The starting design is a nanobody modeled against an anti-sigma factor antagonist from Leptospira. The structures here are computed, and every effect on binding is a prediction drawn from them, not a measurement.

Target sequence: MEITVQDDIHIIKIAGSILQSDSEELDRNLSEHNFDPSPKIIIDLTEVNHICSTALGIIVSYKKKFKSAEGDIIIVINDEDLLQLFEITMLDKVFKIVPNIEDAFDEFKLNP

Starting nanobody: QLQLVESGGGLVQAGGSLRLSCTASGSVDIMGWFRQGPGKEREFVASIDVIDGITYYADSVKGRFTISRDNAKNTLYLQMNSLKSEDTAVYYCAAVTIGHDGLFRFHWGKGTRVTVSS

Predicted structure:
């Protein structure tokens, strides 16, 4: 997992499979990162093959935290199977999902 | 292997109604419907959580389609009302199981064809 900052937007890039055993490290890395008080966050899942239910729950909990502080999380998904997972689990009602990182930056510009 | 068997597709005139069914051969955590129209990518239609019964619909079908489930028969239904030509598609039953590893696994039916004539 890599976290970079560009134009005051925090980009979290994840690759491979996010198993249940990886979920504690995901949560720890997010909790230890110094976010802005009202953070704008992109979670880039374009290199993710599989994601477990525990990891999705952690991401939802951070969405709630940041939204209450007038921040937000935008998810980048370009894989059809992963997008269908978010749709059938109703997570596309929780998150704004875009197909590429450029669209995620544009979305934050339009809805600051 | 989990099997999903759809039925109820057919030819119907615009404004008409159709009811799709899907029976699962084993336990599932989420069930839903996807569809693939001519020359289009597969798109989400509706889903239902097996335990709490919470439903979710794509905007294009909200208010016209109703998803429901008979838990005793392990059968998913899609009631389609006010059908439009753009609803023409192969409709796929989908199910999600969550394994002991926590991973979601998709299971797909073979599909049932719905054709809406104008």
């Amino acid at each position: 997992m890599e976290i970079t900052v560009q134009d005051d937007i925090h980009i979290i890039k994840i690759a491979g499979s996010i198993l249940q055993s990886d979920s504690e490290e995901l949560d720890r890395n997010l909790s230890e990162h110094n976010f802005d008080p009202s953070p704008k966050i992109i979670i880039d899942l374009t290199e993710v093959n599989h994601i477990c239910s525990t990891a999705l729950g952690i991401i939802v909990s951070y969405k709630k935290k940041f939204k209450s502080a007038e921040g937000d999380i935008i998810i980048v998904i370009n894989d059809e199977d992963l997008l269908q997972l978010f749709e059938i689990t109703m997570l596309d009602k929780v998150f704004k999902i875009v197909p590429n990182i450029e669209d995620a930056f544009d979305e934050f510009k339009l809805n600051p | 292997q989990l099997q999903l068997v759809e039925s109820g597709g057919g030819l119907v005139q615009a404004g008409g109604s159709l009811r799709l069914s899907c029976t699962a051969s084993g336990s599932v955590d989420i069930m839903g419907w996807f569809r693939q129209g001519p020359g289009k990518e597969r798109e989400f239609v509706a889903s239902i959580d097996v335990i709490d019964g919470i439903t979710y619909y794509a905007d294009s079908v909200k208010g016209r389609f109703t998803i429901s489930r008979d838990n005793a028969k392990n059968t998913l239904y899609l009631q389609m009302n006010s059908l439009k030509s753009e609803d023409t598609a192969v409709y796929y039953c989908a199910a999600v199981t969550i394994g002991h590893d926590g991973l979601f696994r998709f299971h797909w039916g073979k599909g049932t064809r719905v054709t809406v004539s104008s």

Numbering runs sequentially along each chain, with no antibody scheme. The nanobody gathers I30, F34, F44, S47, V96 and F106 around the target's I88, which lies on a helix. Binder residues G102, L103 and F104 meet the target around C52 and S53, while binder I54 and Y56 rest against the target's loop residue M90. Each step compares one swap in the binder with the baseline, the best design so far.

Q: What does F to V at position 104 do?

A: It is predicted to weaken binding. F104 lies against the target's C52, S53, L56 and L85, whereas the valine variant cannot be placed reliably on the target. A short, branched side chain may fill this site badly.

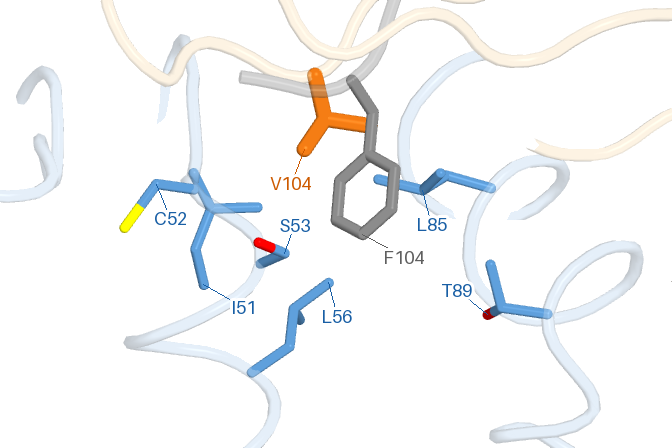
F to V at position 104, with the old side chain gray, the new one orange, and target residues including S53, L56 and L85 blue. Here and below, any dashes link polar atoms that lie close in one sampled model; the text goes by what most predictions agree on, which may be fewer bonds.

Q: How about T to S at position 55?

A: Predicted binding is essentially unchanged. Both side chains only graze the target's M90, so the missing methyl group probably matters little. Binder F44 loses its contact with target I88 at no evident cost, and T55 stays.

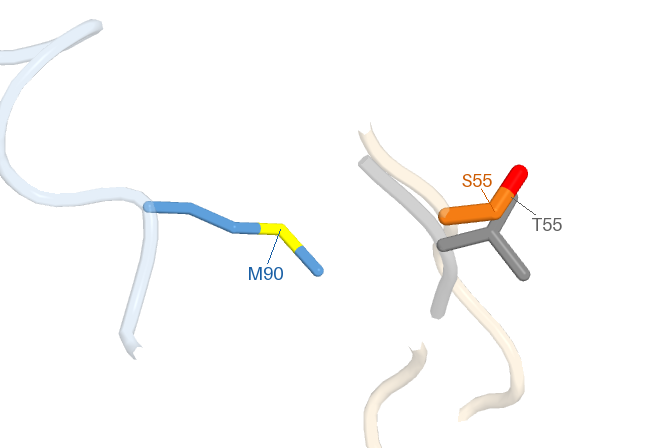
T to S at position 55, beside target M90.

Q: What happens with G to V at position 102?

A: The variant is a poorer predicted binder. G102 forms a backbone-to-backbone hydrogen bond with target S53, and with valine no dependable complex emerges. That close approach may need glycine's small size or flexibility.

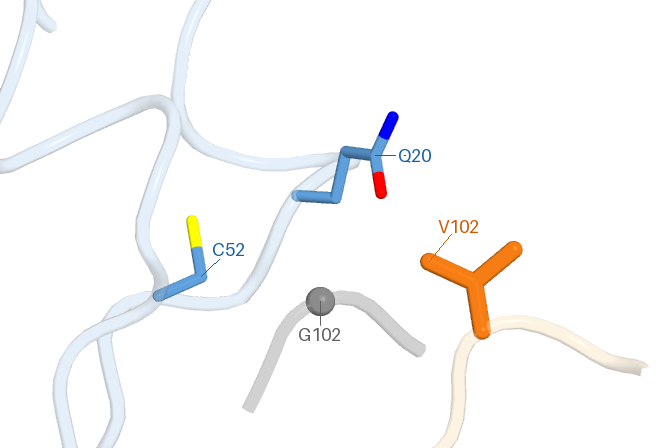
G to V at position 102, overlaid on the earlier pose near target Q20 and C52.

Q: How does S to Y at position 47 fare?

A: This swap is predicted to weaken binding. Serine nestles against target I88 and hydrogen-bonds to its backbone, while the tyrosine variant's placement is uncertain. The ring is probably too large for the space.

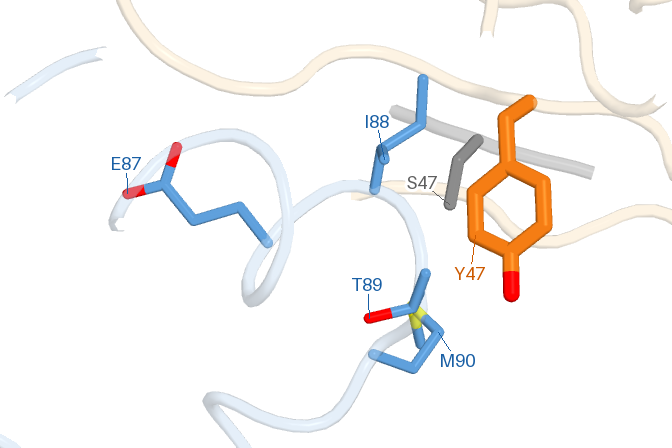
S to Y at position 47, with target E87, I88, T89 and M90.

Q: And Y to N at position 56?

A: This gives a better predicted binder. Tyrosine touches the target's M90, D92 and K93 and hydrogen-bonds to D92. Asparagine keeps that bond, still touches M90 and K93, and adds hydrogen bonds to K93 and the backbone of target E87. A compact amide seems to suit this polar edge, and N56 joins the baseline.

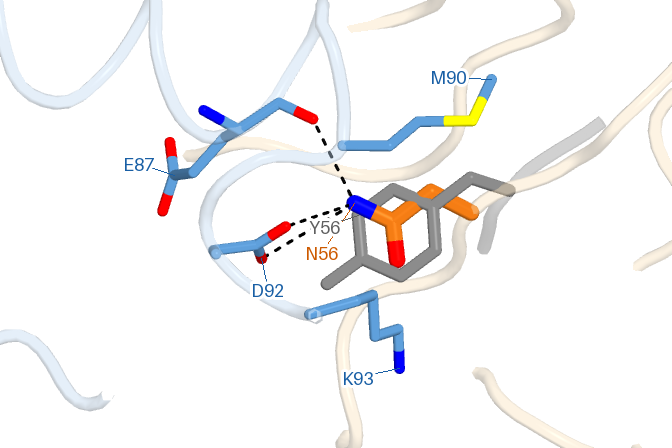
Y to N at position 56, among target E87, M90, D92 and K93.

Q: What follows from F to L at position 106?

A: The swap is predicted to strengthen binding, so L106 is kept alongside N56. Phenylalanine covers the target's Q84, L85 and I88, and leucine retains Q84 and I88. Binder V96 now reaches target L85, and binder L103 picks up target H50 and I51, suggesting that a smaller side chain lets its neighbors settle in. The gain comes even though N56 loses its hydrogen bonds to target E87 and D92 and its packing against K93.

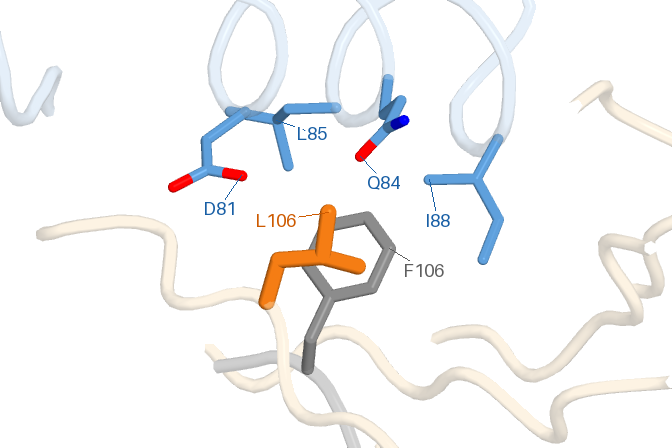
F to L at position 106, facing target D81, Q84, L85 and I88.

Q: What about F to L at position 104?

A: Leucine makes a better predicted binder and enters the baseline with N56 and L106. Old and new residues alike touch the target's S53, L56 and L85 and form a backbone hydrogen bond with its I51. The visible difference is nearby, where binder L106 gains contact with target L85. Perhaps the two leucines fit together more snugly on this hydrophobic surface.

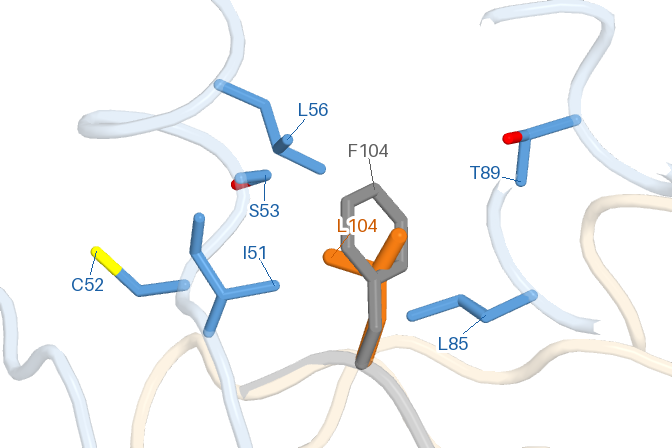
F to L at position 104, with target I51, S53, L56 and L85.

Q: What does S to I at position 47 do?

A: It is predicted to weaken binding sharply. Serine's hold on target I88 gives way to a complex that cannot be modeled with confidence. Isoleucine adds bulk and has no hydroxyl to offer the target's backbone, and either could be responsible.

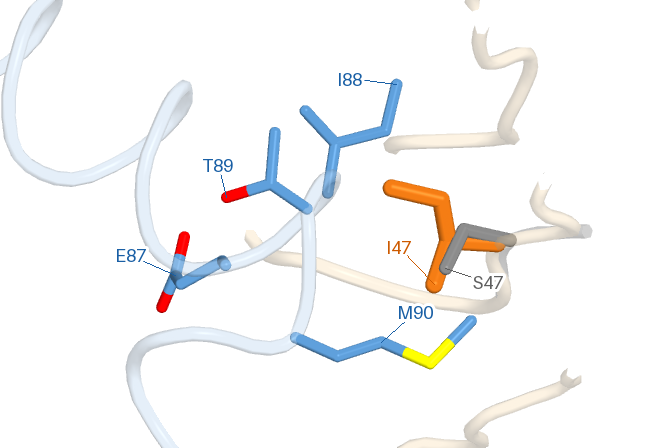
S to I at position 47, overlaid on the earlier pose beside target E87 through M90.

Q: How does L to A at position 103 turn out?

A: The result is a poorer predicted binder. Leucine sits against the target's loop residues L19, H50, I51 and C52, which alanine hardly reaches. Binder D101 gains contact with target L19 and a backbone hydrogen bond with Q20, apparently too little to replace the lost packing.

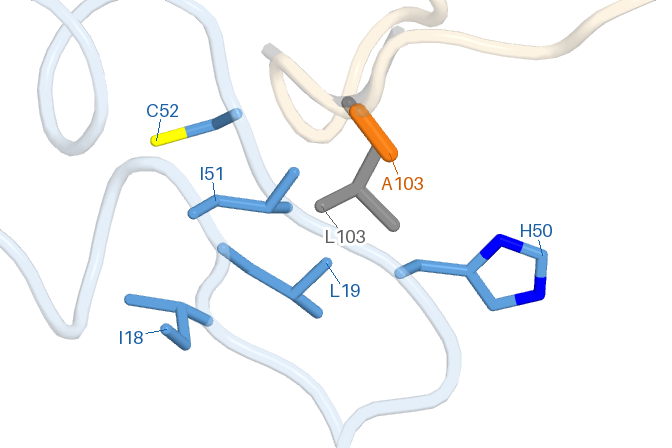
L to A at position 103, near target L19, H50, I51 and C52.

Q: And L to W at position 103?

A: Tryptophan is also predicted to weaken binding. It keeps the target's L19, H50 and C52, reaches S17 and hydrogen-bonds to the backbone of I18, but loses I51. Taken with alanine, this suggests that fit matters more here than reach.

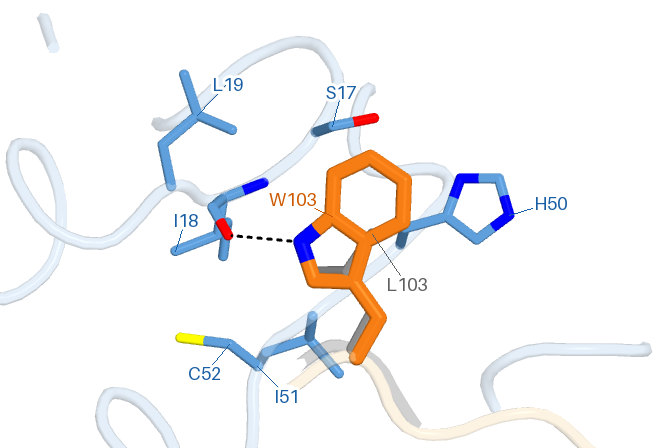
L to W at position 103, with target S17 through L19 and H50 through C52.

Q: What comes of L to N at position 106?

A: This is a far poorer predicted binder. Leucine lies along the target's Q84, L85 and I88. With asparagine the nanobody sits differently, and N106 touches target T89 and hydrogen-bonds to the backbone of I88. A polar amide is probably a bad match for the largely hydrophobic patch that leucine covers.

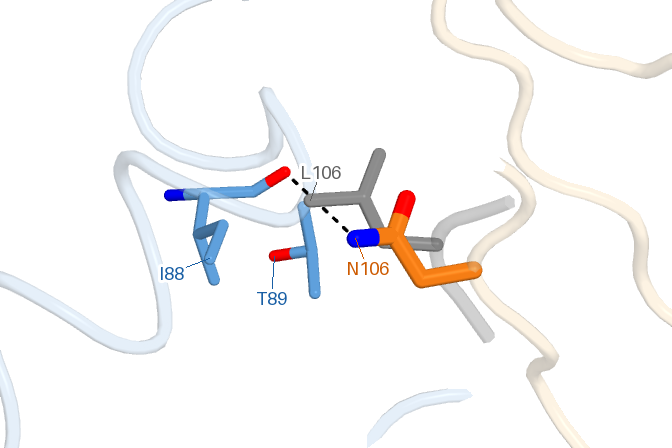
L to N at position 106, near target I88 and T89, with the old binder overlaid on the variant's pose.

Q: How about L to I at position 104?

A: The swap is predicted to weaken binding greatly. The contacts do not explain it: isoleucine keeps the backbone bond to target I51, still touches S53, L56 and L85, and adds C52. Since valine also fares poorly here, branching next to the backbone may be the trouble.

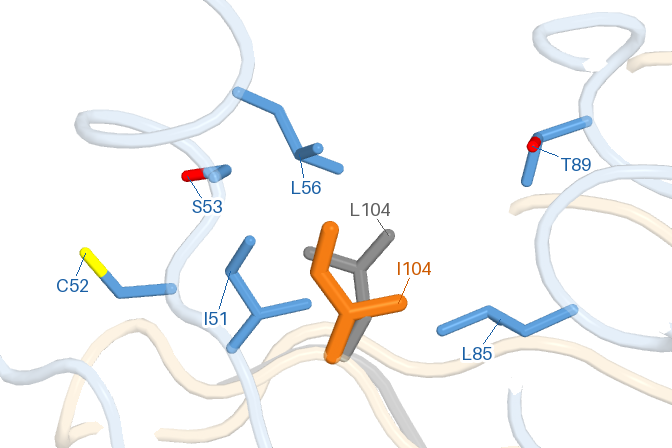
L to I at position 104, among target I51, C52, S53, L56 and L85.

Q: What does L to I at position 106 do?

A: It yields a much poorer predicted binder. Leucine's packing against target Q84, L85 and I88 is lost as the nanobody shifts, leaving isoleucine just brushing I88 and T89. Hydrophobicity alone seems insufficient without leucine's shape.

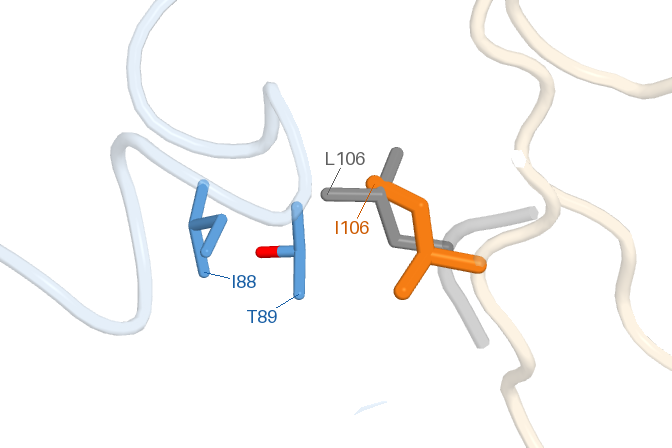
L to I at position 106, beside target I88 and T89, with the old binder overlaid on the variant's pose.

Q: What happens with S to F at position 47?

A: Phenylalanine is predicted to weaken binding by a wide margin. The nanobody takes another pose, in which the ring meets the target's M90, K93 and V94 and the hydrogen bond to I88 is gone. As with tyrosine and isoleucine, the original site probably lacks room.

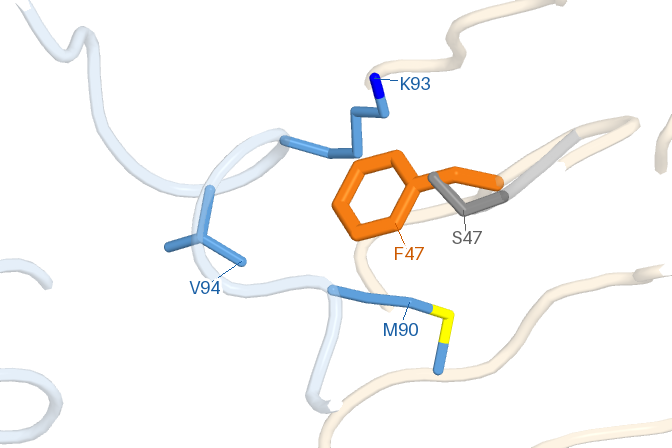
S to F at position 47, near target M90, K93 and V94, with the old binder overlaid on the variant's pose.

Q: How does I to L at position 54 fare?

A: Predicted binding stays about level, and the baseline keeps I54. Either side chain rests on target M90, so this contact appears tolerant of a change in branching.

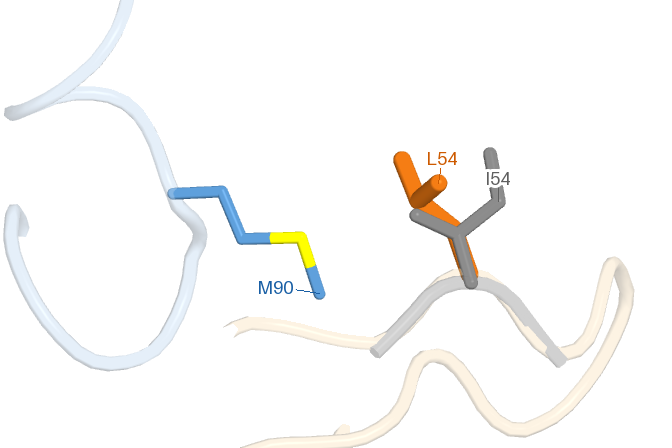
I to L at position 54, next to target M90.

Q: What about G to Q at position 32?

A: The variant is a far poorer predicted binder. Glycine only skims target I88, and with glutamine the nanobody finds no convincing placement. The absence of a side chain probably leaves the space that I88 occupies.

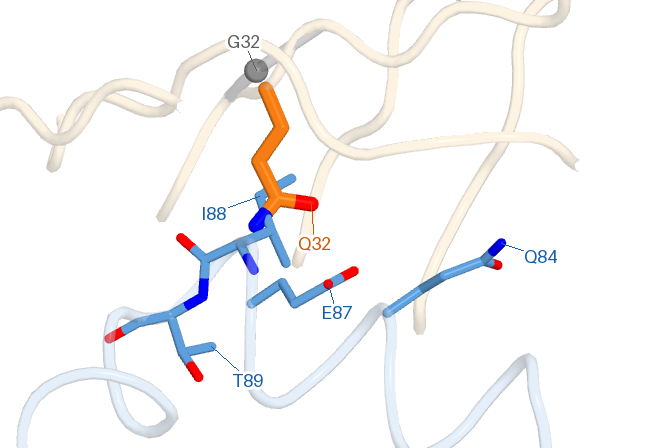
G to Q at position 32, overlaid on the earlier pose near target Q84, E87, I88 and T89.

The best design overall carries three swaps: Y to N at position 56, F to L at position 104 and F to L at position 106. It is a far better predicted binder than the start, and its interface is modeled with confidence.

Final nanobody: QLQLVESGGGLVQAGGSLRLSCTASGSVDIMGWFRQGPGKEREFVASIDVIDGITNYADSVKGRFTISRDNAKNTLYLQMNSLKSEDTAVYYCAAVTIGHDGLLRLHWGKGTRVTVSS

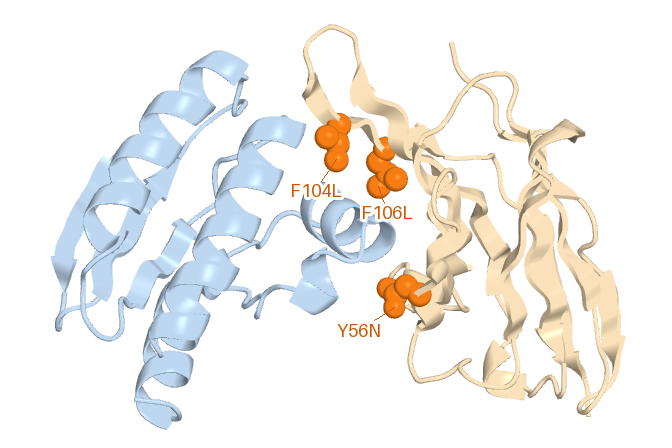
The whole final complex, with the target pale blue, the binder pale orange and side chains that differ from the start as orange spheres.

The predictions favor a binder that cradles the target's I88 in hydrophobic side chains, here I30, F34, F44, V96 and L106. Small binder residues complete that cradle: glycine at 32 appears to leave room, and serine at 47 hydrogen-bonds to the target's backbone. They also favor glycine at binder position 102 and leucine at 103, 104 and 106, combining backbone bonds to target S53 and I51 with packing against its L19, L56 and L85. Beside target M90, binder position 54 accepts isoleucine or leucine, and 56 does better with asparagine than tyrosine, though its hydrogen bonds do not persist in the final model.

The predictions argue against added bulk at binder positions 32, 47 and 102, a much smaller or larger residue at 103, branching next to the backbone at 104 or 106, and a polar amide at 106. At 104 and 106, even phenylalanine is expected to bind less well than leucine.